# Minibinder design against a DUF7803 domain-containing protein

The target is a DUF7803 domain-containing protein from Marchantiales, or possibly one domain of it.

Target sequence: MDTDAQEQIEEVILTGDDLMMGPPSPLVPPDLAPRILDGMELCSANLRKLFECLHKNDIEPFCQDEILMYRRCSQARDTALRARIYGAEEALGVDLPEDEVRERVVKLQSEATLLERRFVLASGVEGVEGFRQRWSLNGQLHDTKKRIESLERGLASQHEEPAAAIEPPRKRSWYQLCLAHQQQILVFTRLVRLFQFEMKKIQREGEKRA

Starting binder: MKFSFDELIKFLRKIFPDDKEALELIDLFERVSSDKKKREEKKNFAAYSIADYNLVKGKISEEEQEIIQSFL

Predicted complex (target, then binder):
């Protein structure tokens, strides 16, 4: 039969493994970052242990526990980050004047439209690069739509529940260690190798006089 | 124009100039990335992990996050 199926299995194929890894890490909106990151566990201790292990050892068979621990922590972190992002947007929907909330919704809708256009362009890119772009863009699009929904929920409650006690944005962040679930170490090794130093970033860094 | 790992490290430090914890992690990432060729897969894991960490600290724009991810 087709060799395509065998090739997908051979690589722990990015399409299969990426479906099992869950969504990409969220982008934290800069204007909400102090509130969202305050007291958050960002997994710095697990990342430190991972880097210390990678410095001393070859990746196979070593550092497997450290990789898994960081992945478990980062997955829990990302769940908590999304909850805080959506909660902060809902709080803005409650607390800001209606015209400011509507303006924010329009801004986020414009960002979602841009992401959809970029996703369509990424659909024309084949191979692992195209998959990575679609995975990242789909995650960003999903998160942006959820932010809009949260804002609209807050706005709707503004007209119905005059006594909603929602906290204002916070000003600073904290770091904490946490455990995270992990699928396959080999999948992440392959993804990182595909990240080579090529680039959009090289072009942008050349422009900025690094 | 091609940028090296040294240039990536400089960029990462520029994003977090006063964050002691982030700077310590960037120092460790630099040490992992400076190792011999036979550790290339470890360098790649380290690069992905530090990009992921920097993304969630909320101090970079979406455009800067894309640059980091595409560079790594």
């Amino acid at each position: 039969m087709d060799t395509d199926a065998q090739e997908q299995i051979e690589e722990v194929i990015l399409t299969g493994d990426d479906l099992m890894m869950g969504p990409p890490s969220p982008l934290v909106p800069p204007d909400l970052a102090p509130r969202i990151l305050d007291g958050m566990e960002l997994c710095s201790a697990n990342l430190r242990k991972l880097f210390e292990c990678l410095h001393k050892n070859d990746i196979e068979p070593f550092c497997q526990d450290e990789i898994l621990m960081y992945r478990r922590c980062s997955q829990a972190r990302d769940t908590a980050l999304r909850a805080r992002i959506y909660g902060a947007e809902e709080a803005l929907g409650v607390d800001l004047p209606e015209d400011e909330v509507r303006e924010r919704v329009v801004k986020l809708q414009s960002e979602a439209t841009l992401l959809e256009r970029r996703f369509v362009l990424a659909s024309g890119v084949e191979g692992v690069e195209g998959f990575r772009q679609r995975w990242s863009l789909n995650g960003q699009l999903h998160d942006t739509k959820k932010r809009i929904e949260s804002l609209e929920r807050g706005l709707a409650s503004q007209h119905e529940e005059p006594a909603a006690a929602i906290e204002p944005p916070r000003k600073r962040s904290w770091y904490q260690l946490c455990l995270a679930h992990q699928q396959q170490i080999l999948v992440f090794t392959r993804l990182v190798r595909l990240f080579q130093f090529e680039m959009k970033k090289i072009q942008r860094e050349g422009e900025k006089r690094a | 124009m091609k940028f090296s790992f040294d240039e990536l490290i400089k960029f990462l430090r520029k994003i977090f100039p006063d964050d002691k914890e982030a700077l310590e992690l960037i120092d460790l990432f630099e040490r992992v990335s400076s190792d011999k060729k036979k550790r290339e897969e470890k360098k790649n894991f380290a690069a992905y992990s530090i990009a992921d960490y920097n993304l969630v600290k909320g101090k970079i724009s979406e455009e800067e996050q894309e640059i980091i991810q595409s560079f790594l």

All structures and outcomes here were computed, not measured, with each effect judged by how a structure prediction model scored the interface.

## The target's L54–D58 edge and the binder's ends

Trial 1 made the substitutions K42N and L72N in the starting binder, the first working design. K42 had hydrogen-bonded to the backbone of target L54 and N57 and formed a salt bridge with D58, while L72 had no consistent partner. Predicted affinity fell, and the variant could not be placed reliably. Losing lysine's reach and charge may have contributed, though neither substitution was tested alone.

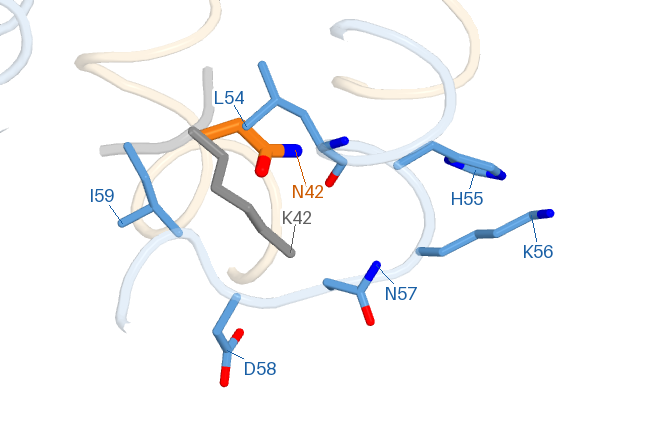
K42N overlaid near target L54, N57 and D58, with the old side chain gray, the new one orange and target residues blue. Throughout, dashed lines are the polar contacts of just the one model drawn; the text follows the consensus of the predictions, so the two can differ.

Trial 2 introduced F3Y at a loop position with no regular target contact. It came out ahead in the prediction and became the working design. Y3 found no partner either, but the binder moved: M1, E66 and Q69 gained contacts with target E129, R118 and S136, respectively. Any benefit was probably indirect.

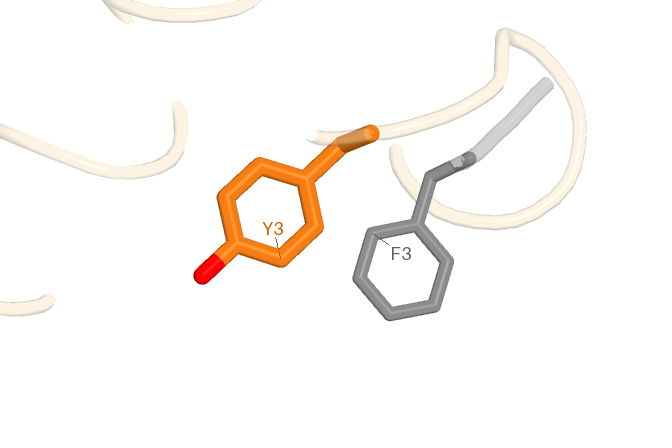
F3Y in an overlay, with no target residue close enough to draw.

## Helix 2 and the target's F51 patch

Trial 3 paired R31K with V32I. R31 had rested against target H55, and V32 against F51, L54 and H55. Predicted affinity rose sharply, and both were kept. The new residues had the same partners, while binder Q65 gained a hydrogen bond to the target's V28 backbone. Isoleucine's extra carbon may have filled the largely nonpolar patch better, but this trial could not separate the two substitutions.

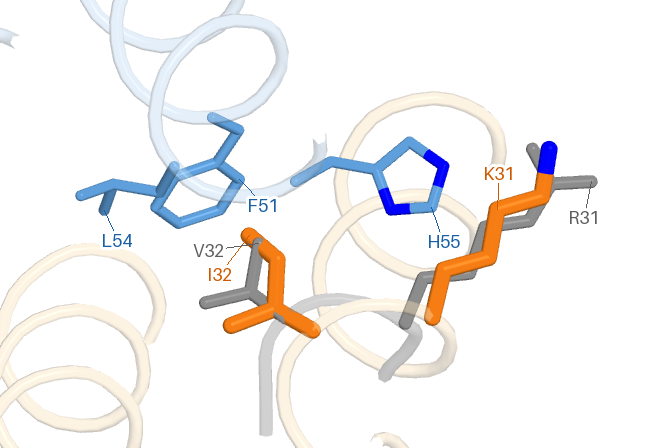
V32I and R31K beside target F51, L54 and H55.

In trial 4, L25Q replaced a leucine lying against target L47 and R48. The variant was far inferior by the score, and its placement was uncertain. A polar amide probably suited this surface of hydrocarbon side chain and arginine stem less well than leucine.

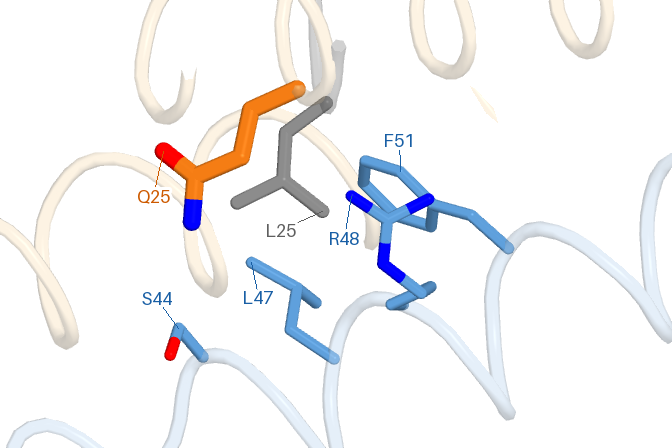
L25Q overlaid near target S44, L47, R48 and F51.

## Helices 2 to 4, from target S25 to H55

Trial 5 tested Q65R, changing the glutamine bonded to the target's V28 backbone. It finished far behind in the prediction, with no dependable binding position. The longer, charged arginine may have been unable to keep that bond in this arrangement.

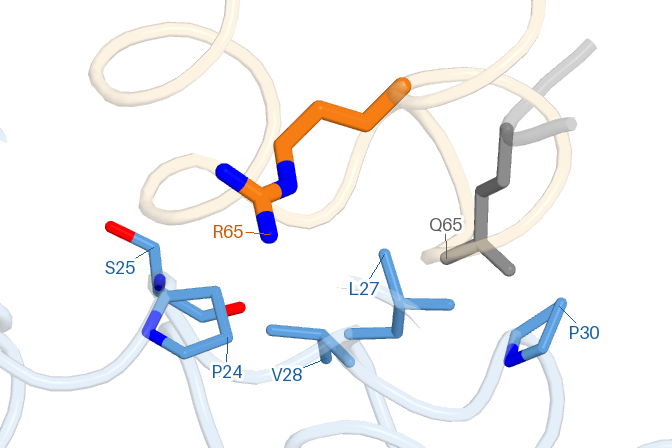
Q65R overlaid near target L27, V28 and P30.

Trial 6 combined E41I, Y53R and E62K. Y53 had lain against target L42, S44 and L47. E41 had been near the like charge of target E60, and E62 near E111 while touching P30. Predicted affinity dropped steeply, and no convincing complex emerged. Any relief of charge repulsion may have been outweighed by putting arginine among the target's leucines.

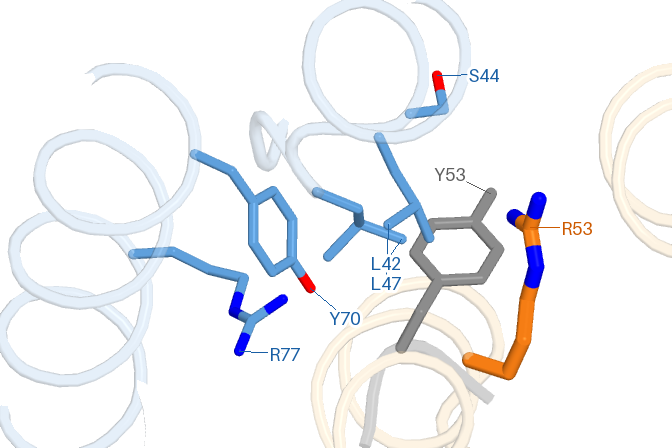
Y53R overlaid near target L42, S44, L47 and R77.

Trial 7 made I32L, in the residue facing target F51, L54 and H55, and E40D, which had no regular partner. The pair was much inferior by the score and left the binder's position unresolved. Leucine branches farther from the backbone than isoleucine and may have fitted poorly, although E40D could have contributed.

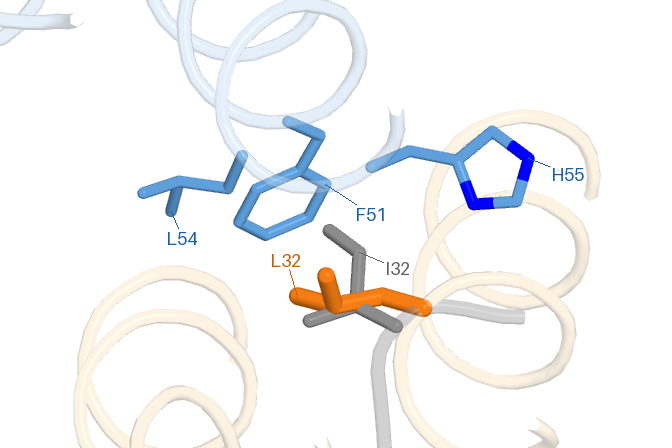
I32L beside target F51, L54 and H55.

Trial 8 brought together D52Q, Y53G and L72Y. D52 had bonded to target S25 and R77, Y53 had covered L42, S44 and L47, and the L72 backbone had hydrogen-bonded to R132. The variant came out far behind in the prediction, without a trustworthy pose. Glycine removed the aromatic ring and tends to weaken helices, making it a plausible but unproven cause.

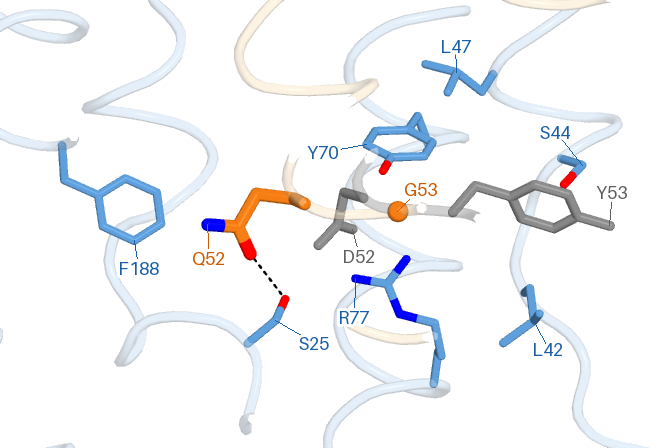
D52Q and Y53G near target S25, L42, L47 and R77.

Trial 9 comprised K42H, E62Q and S70N. K42 now lay against target E60, E62 touched P30 near the acidic E111, and S70 had no lasting contact. The result was superior by the score and became the working design. H42 hydrogen-bonded to the target's L14 backbone, Q62 stayed against P30, and N70 grazed R118. Both the new bond and the removal of a repelling charge may have helped.

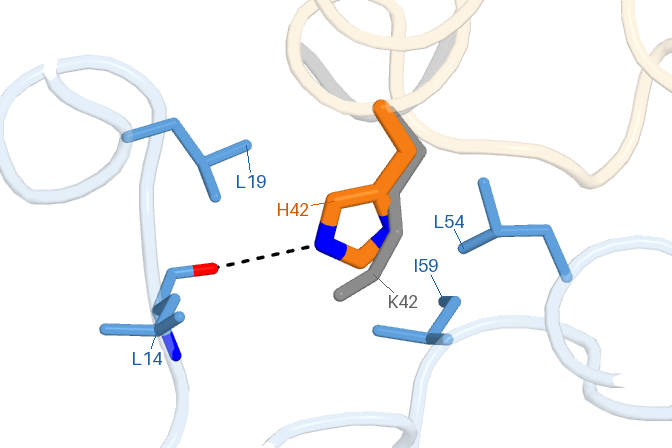
K42H overlaid near target L14, L19, L54 and I59.

## The nonpolar surface from target L19 to R77

Trial 10 tried Y48I, replacing a tyrosine without a consistent target partner. Predicted affinity fell substantially. I48 reached target L19 and M20, and the binder shifted. Those added contacts did not explain the loss, though a beta-branched residue may have been less suited to this helix position.

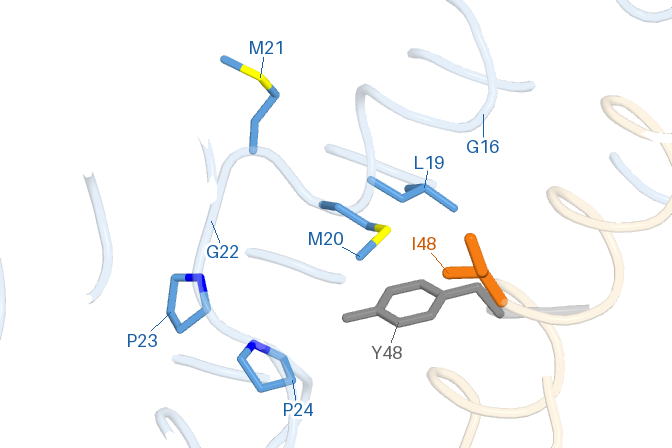
Y48I near target G16, L19 and M20.

Trial 11 reversed an earlier substitution with I32V, again facing target F51, L54 and H55. It landed far behind in the prediction. Valine kept all those partners, but the binder moved, K38 lost its bond to the target's L54 backbone, and F45 left target L19 and L50. This isolated substitution suggested that isoleucine's size and shape helped seat the neighboring residues.

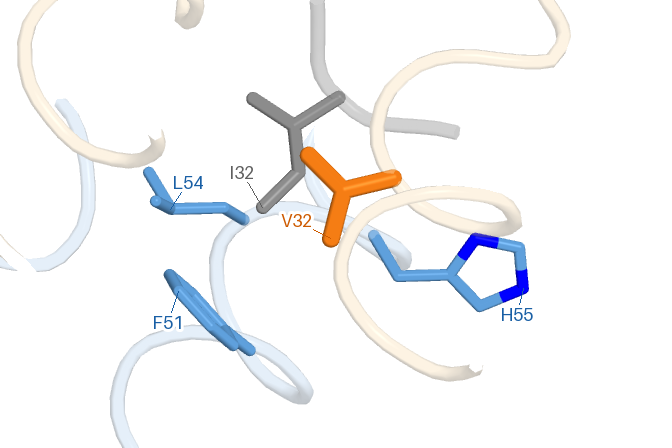
I32V against target F51, L54 and H55.

Trial 12 made E21S, D52N, V56N and K59R. E21 had hydrogen-bonded to target S44, D52 had touched S25, V56 had lain against R77 and L81, and K59 had brushed H181 and I185. The set was markedly inferior by the score. In a shifted pose, N52 hydrogen-bonded to target S25, but S21 only skimmed R48, N56 only skimmed L42, and R59 had no regular partner. Losing the contacts of E21 and V56 was a likely cost.

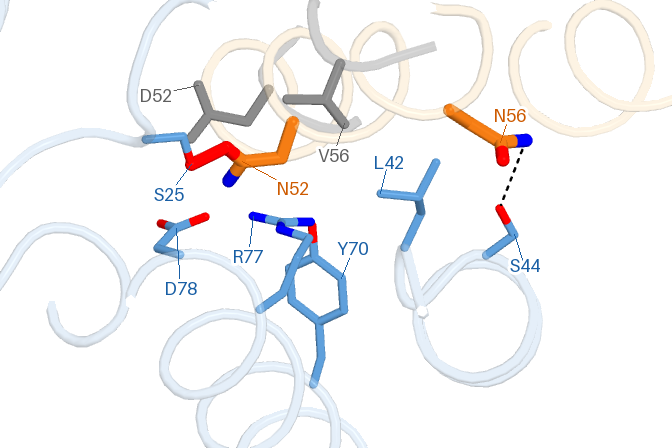
V56N and D52N overlaid near target S25, L42 and R77.

Trial 13, F45W, enlarged a ring that sat against target L19, L50 and I67. Predicted affinity declined sharply. W45 touched a wider area, including target M20, F51 and L54, and hydrogen-bonded to E60. However, binder K38 lost its bonds to the target's L54 and N57 backbone, suggesting that the extra bulk disturbed the adjacent fit.

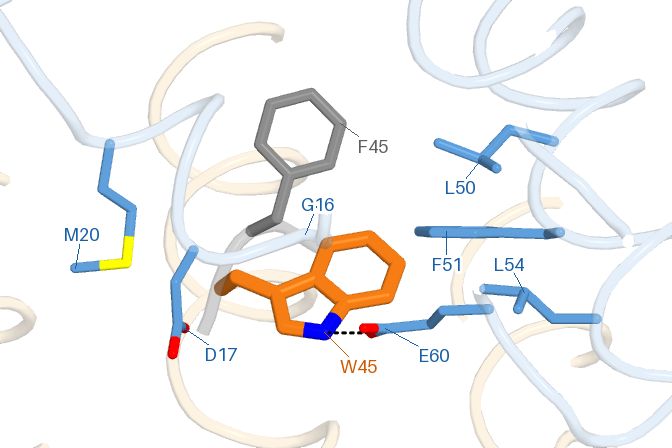
F45W among target G16, M20, L50, F51, L54 and E60.

## The rim at target N57 and the P26–V28 loop

Trial 14 combined E7N, K38R, N44Q and K59A. K38 had bonded to the target's L54 and N57 backbone and paired with D58. E7 had grazed target M199, K59 had grazed H181 and I185, and N44 had no steady partner. The variant came out behind in the prediction. R38 kept those bonds and added one to the target's H55 backbone, Q44 reached M20, A59 brushed A33 and L37, and N7 lost contact. No clear cause was evident.

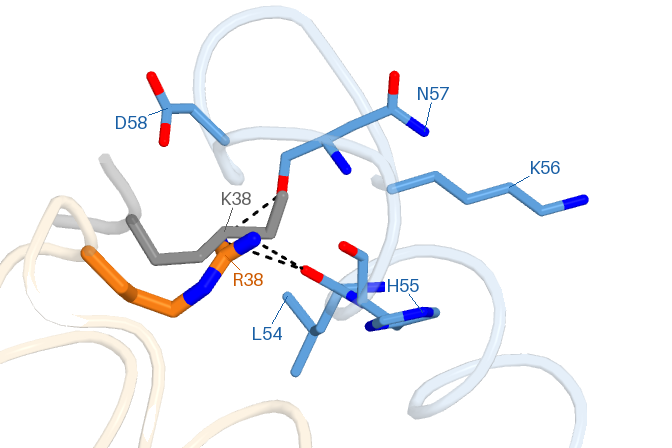
K38R beside target L54, H55, N57 and D58.

Trial 15 placed L55S at a leucine resting on target L27. Predicted affinity rose, and the substitution was carried forward. With the binder repositioned, S55 still touched target L27, hydrogen-bonded to the P26 backbone and made a backbone-to-backbone bond with V28. A small polar residue probably let the loop's exposed backbone approach.

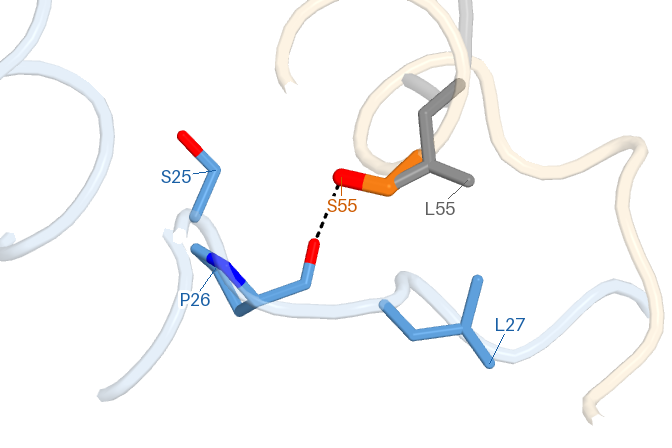
L55S beside target S25, P26 and L27.

Trial 16 paired K57V with Q62T. K57 had lightly contacted target L37 and L42, and Q62 now lay against L115. By the score, the variant was far inferior. V57 settled against target L42, but T62 only brushed L27 and P30, and binder S55 lost its contacts with P26 and L27. Threonine may have been too short to support this side of the interface, though its effect was not isolated.

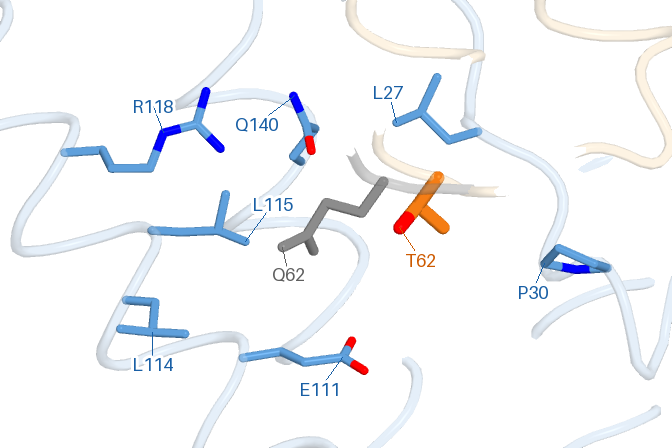
Q62T near target L27, P30, L115 and Q140.

## The F51 patch and its flanks

Trial 17 made S49L, I50M, D52N and Q65R. S49 and I50 had touched target F51, D52 had bonded to the S25 backbone, and Q65 had lain against L27. The combination came out ahead in the prediction and became the working design. As the binder shifted, L49 spread across target L47, L50, F51 and Y70, M50 and N52 kept their predecessors' contacts, and R65 added a hydrogen bond to Q140. Leucine plausibly filled nonpolar space that serine had left open. Q65R had fared badly alone in trial 5, so its effect apparently depended on its surroundings.

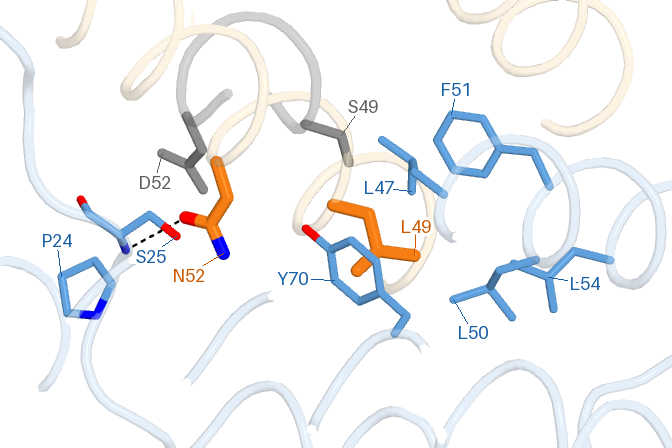
S49L and D52N near target S25, L47, L50, F51 and Y70.

Trial 18 joined L25Q and K38R. L25 had contacted target L47, R48 and F51, while K38 had bonded to the L54 and N57 backbone. Predicted affinity fell. Q25 and R38 added bonds to the target's S44 and H55 backbone, respectively, but binder F29 left target F51 and F45 left L50. As in trial 4, glutamine may have been a poor replacement for nonpolar contact.

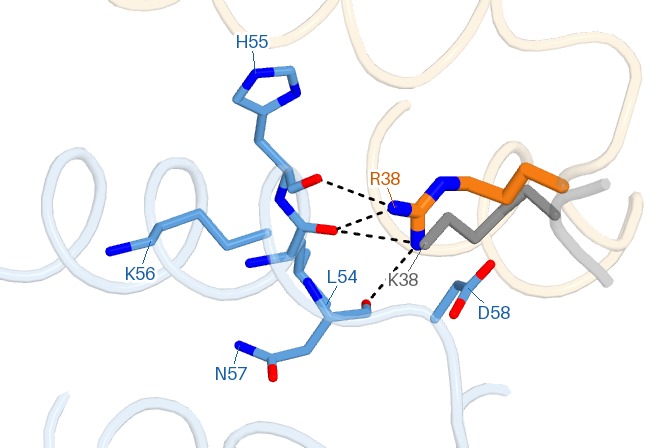
K38R near target L54, H55 and N57.

## What the predictions favor

The best design came from trial 17. It was far superior to the start by the score, with a confidently modelled interface, and carried F3Y, R31K, V32I, K42H, S49L, I50M, D52N, L55S, E62Q, Q65R and S70N.

Final binder: MKYSFDELIKFLRKIFPDDKEALELIDLFEKISSDKKKREEHKNFAAYLMANYNSVKGKISQEEREIIQNFL

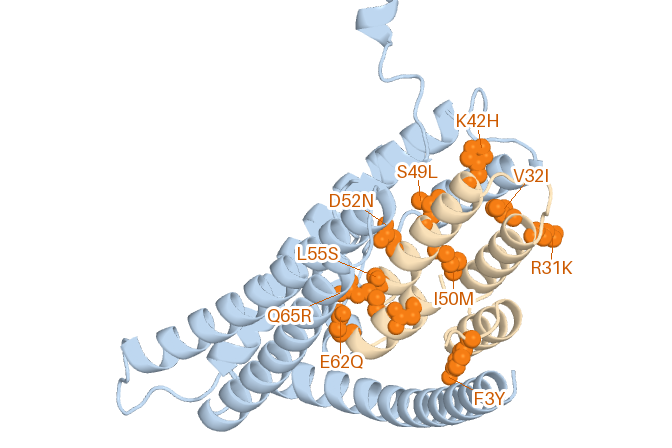
The final complex, with the target pale blue, the binder pale orange and side chains differing from the start as orange spheres.

The predictions favored a closely fitted nonpolar core over target L47, L50, F51 and L54, supplied by binder L25, I32, F45 and L49. The evidence was firmest for leucine at 25, isoleucine at 32 and phenylalanine at 45. Tyrosine was preferred to isoleucine at binder position 48, and Y53 and V56 were replaced only in combinations that fared poorly.

Around that core, the predictions favored polar partners: small S55 at the target's L27–V28 loop, K38 at the L54 and N57 backbone, and E21 at S44. Neutral Q62 near target E111 and R65 at Q140 also featured, though both arrived in groups.

The changes to avoid, by these predictions, were polar replacements in the core, a smaller residue at binder position 32 and a larger ring at 45. Extra contacts alone were a poor guide, since several variants gained them while predicted affinity fell.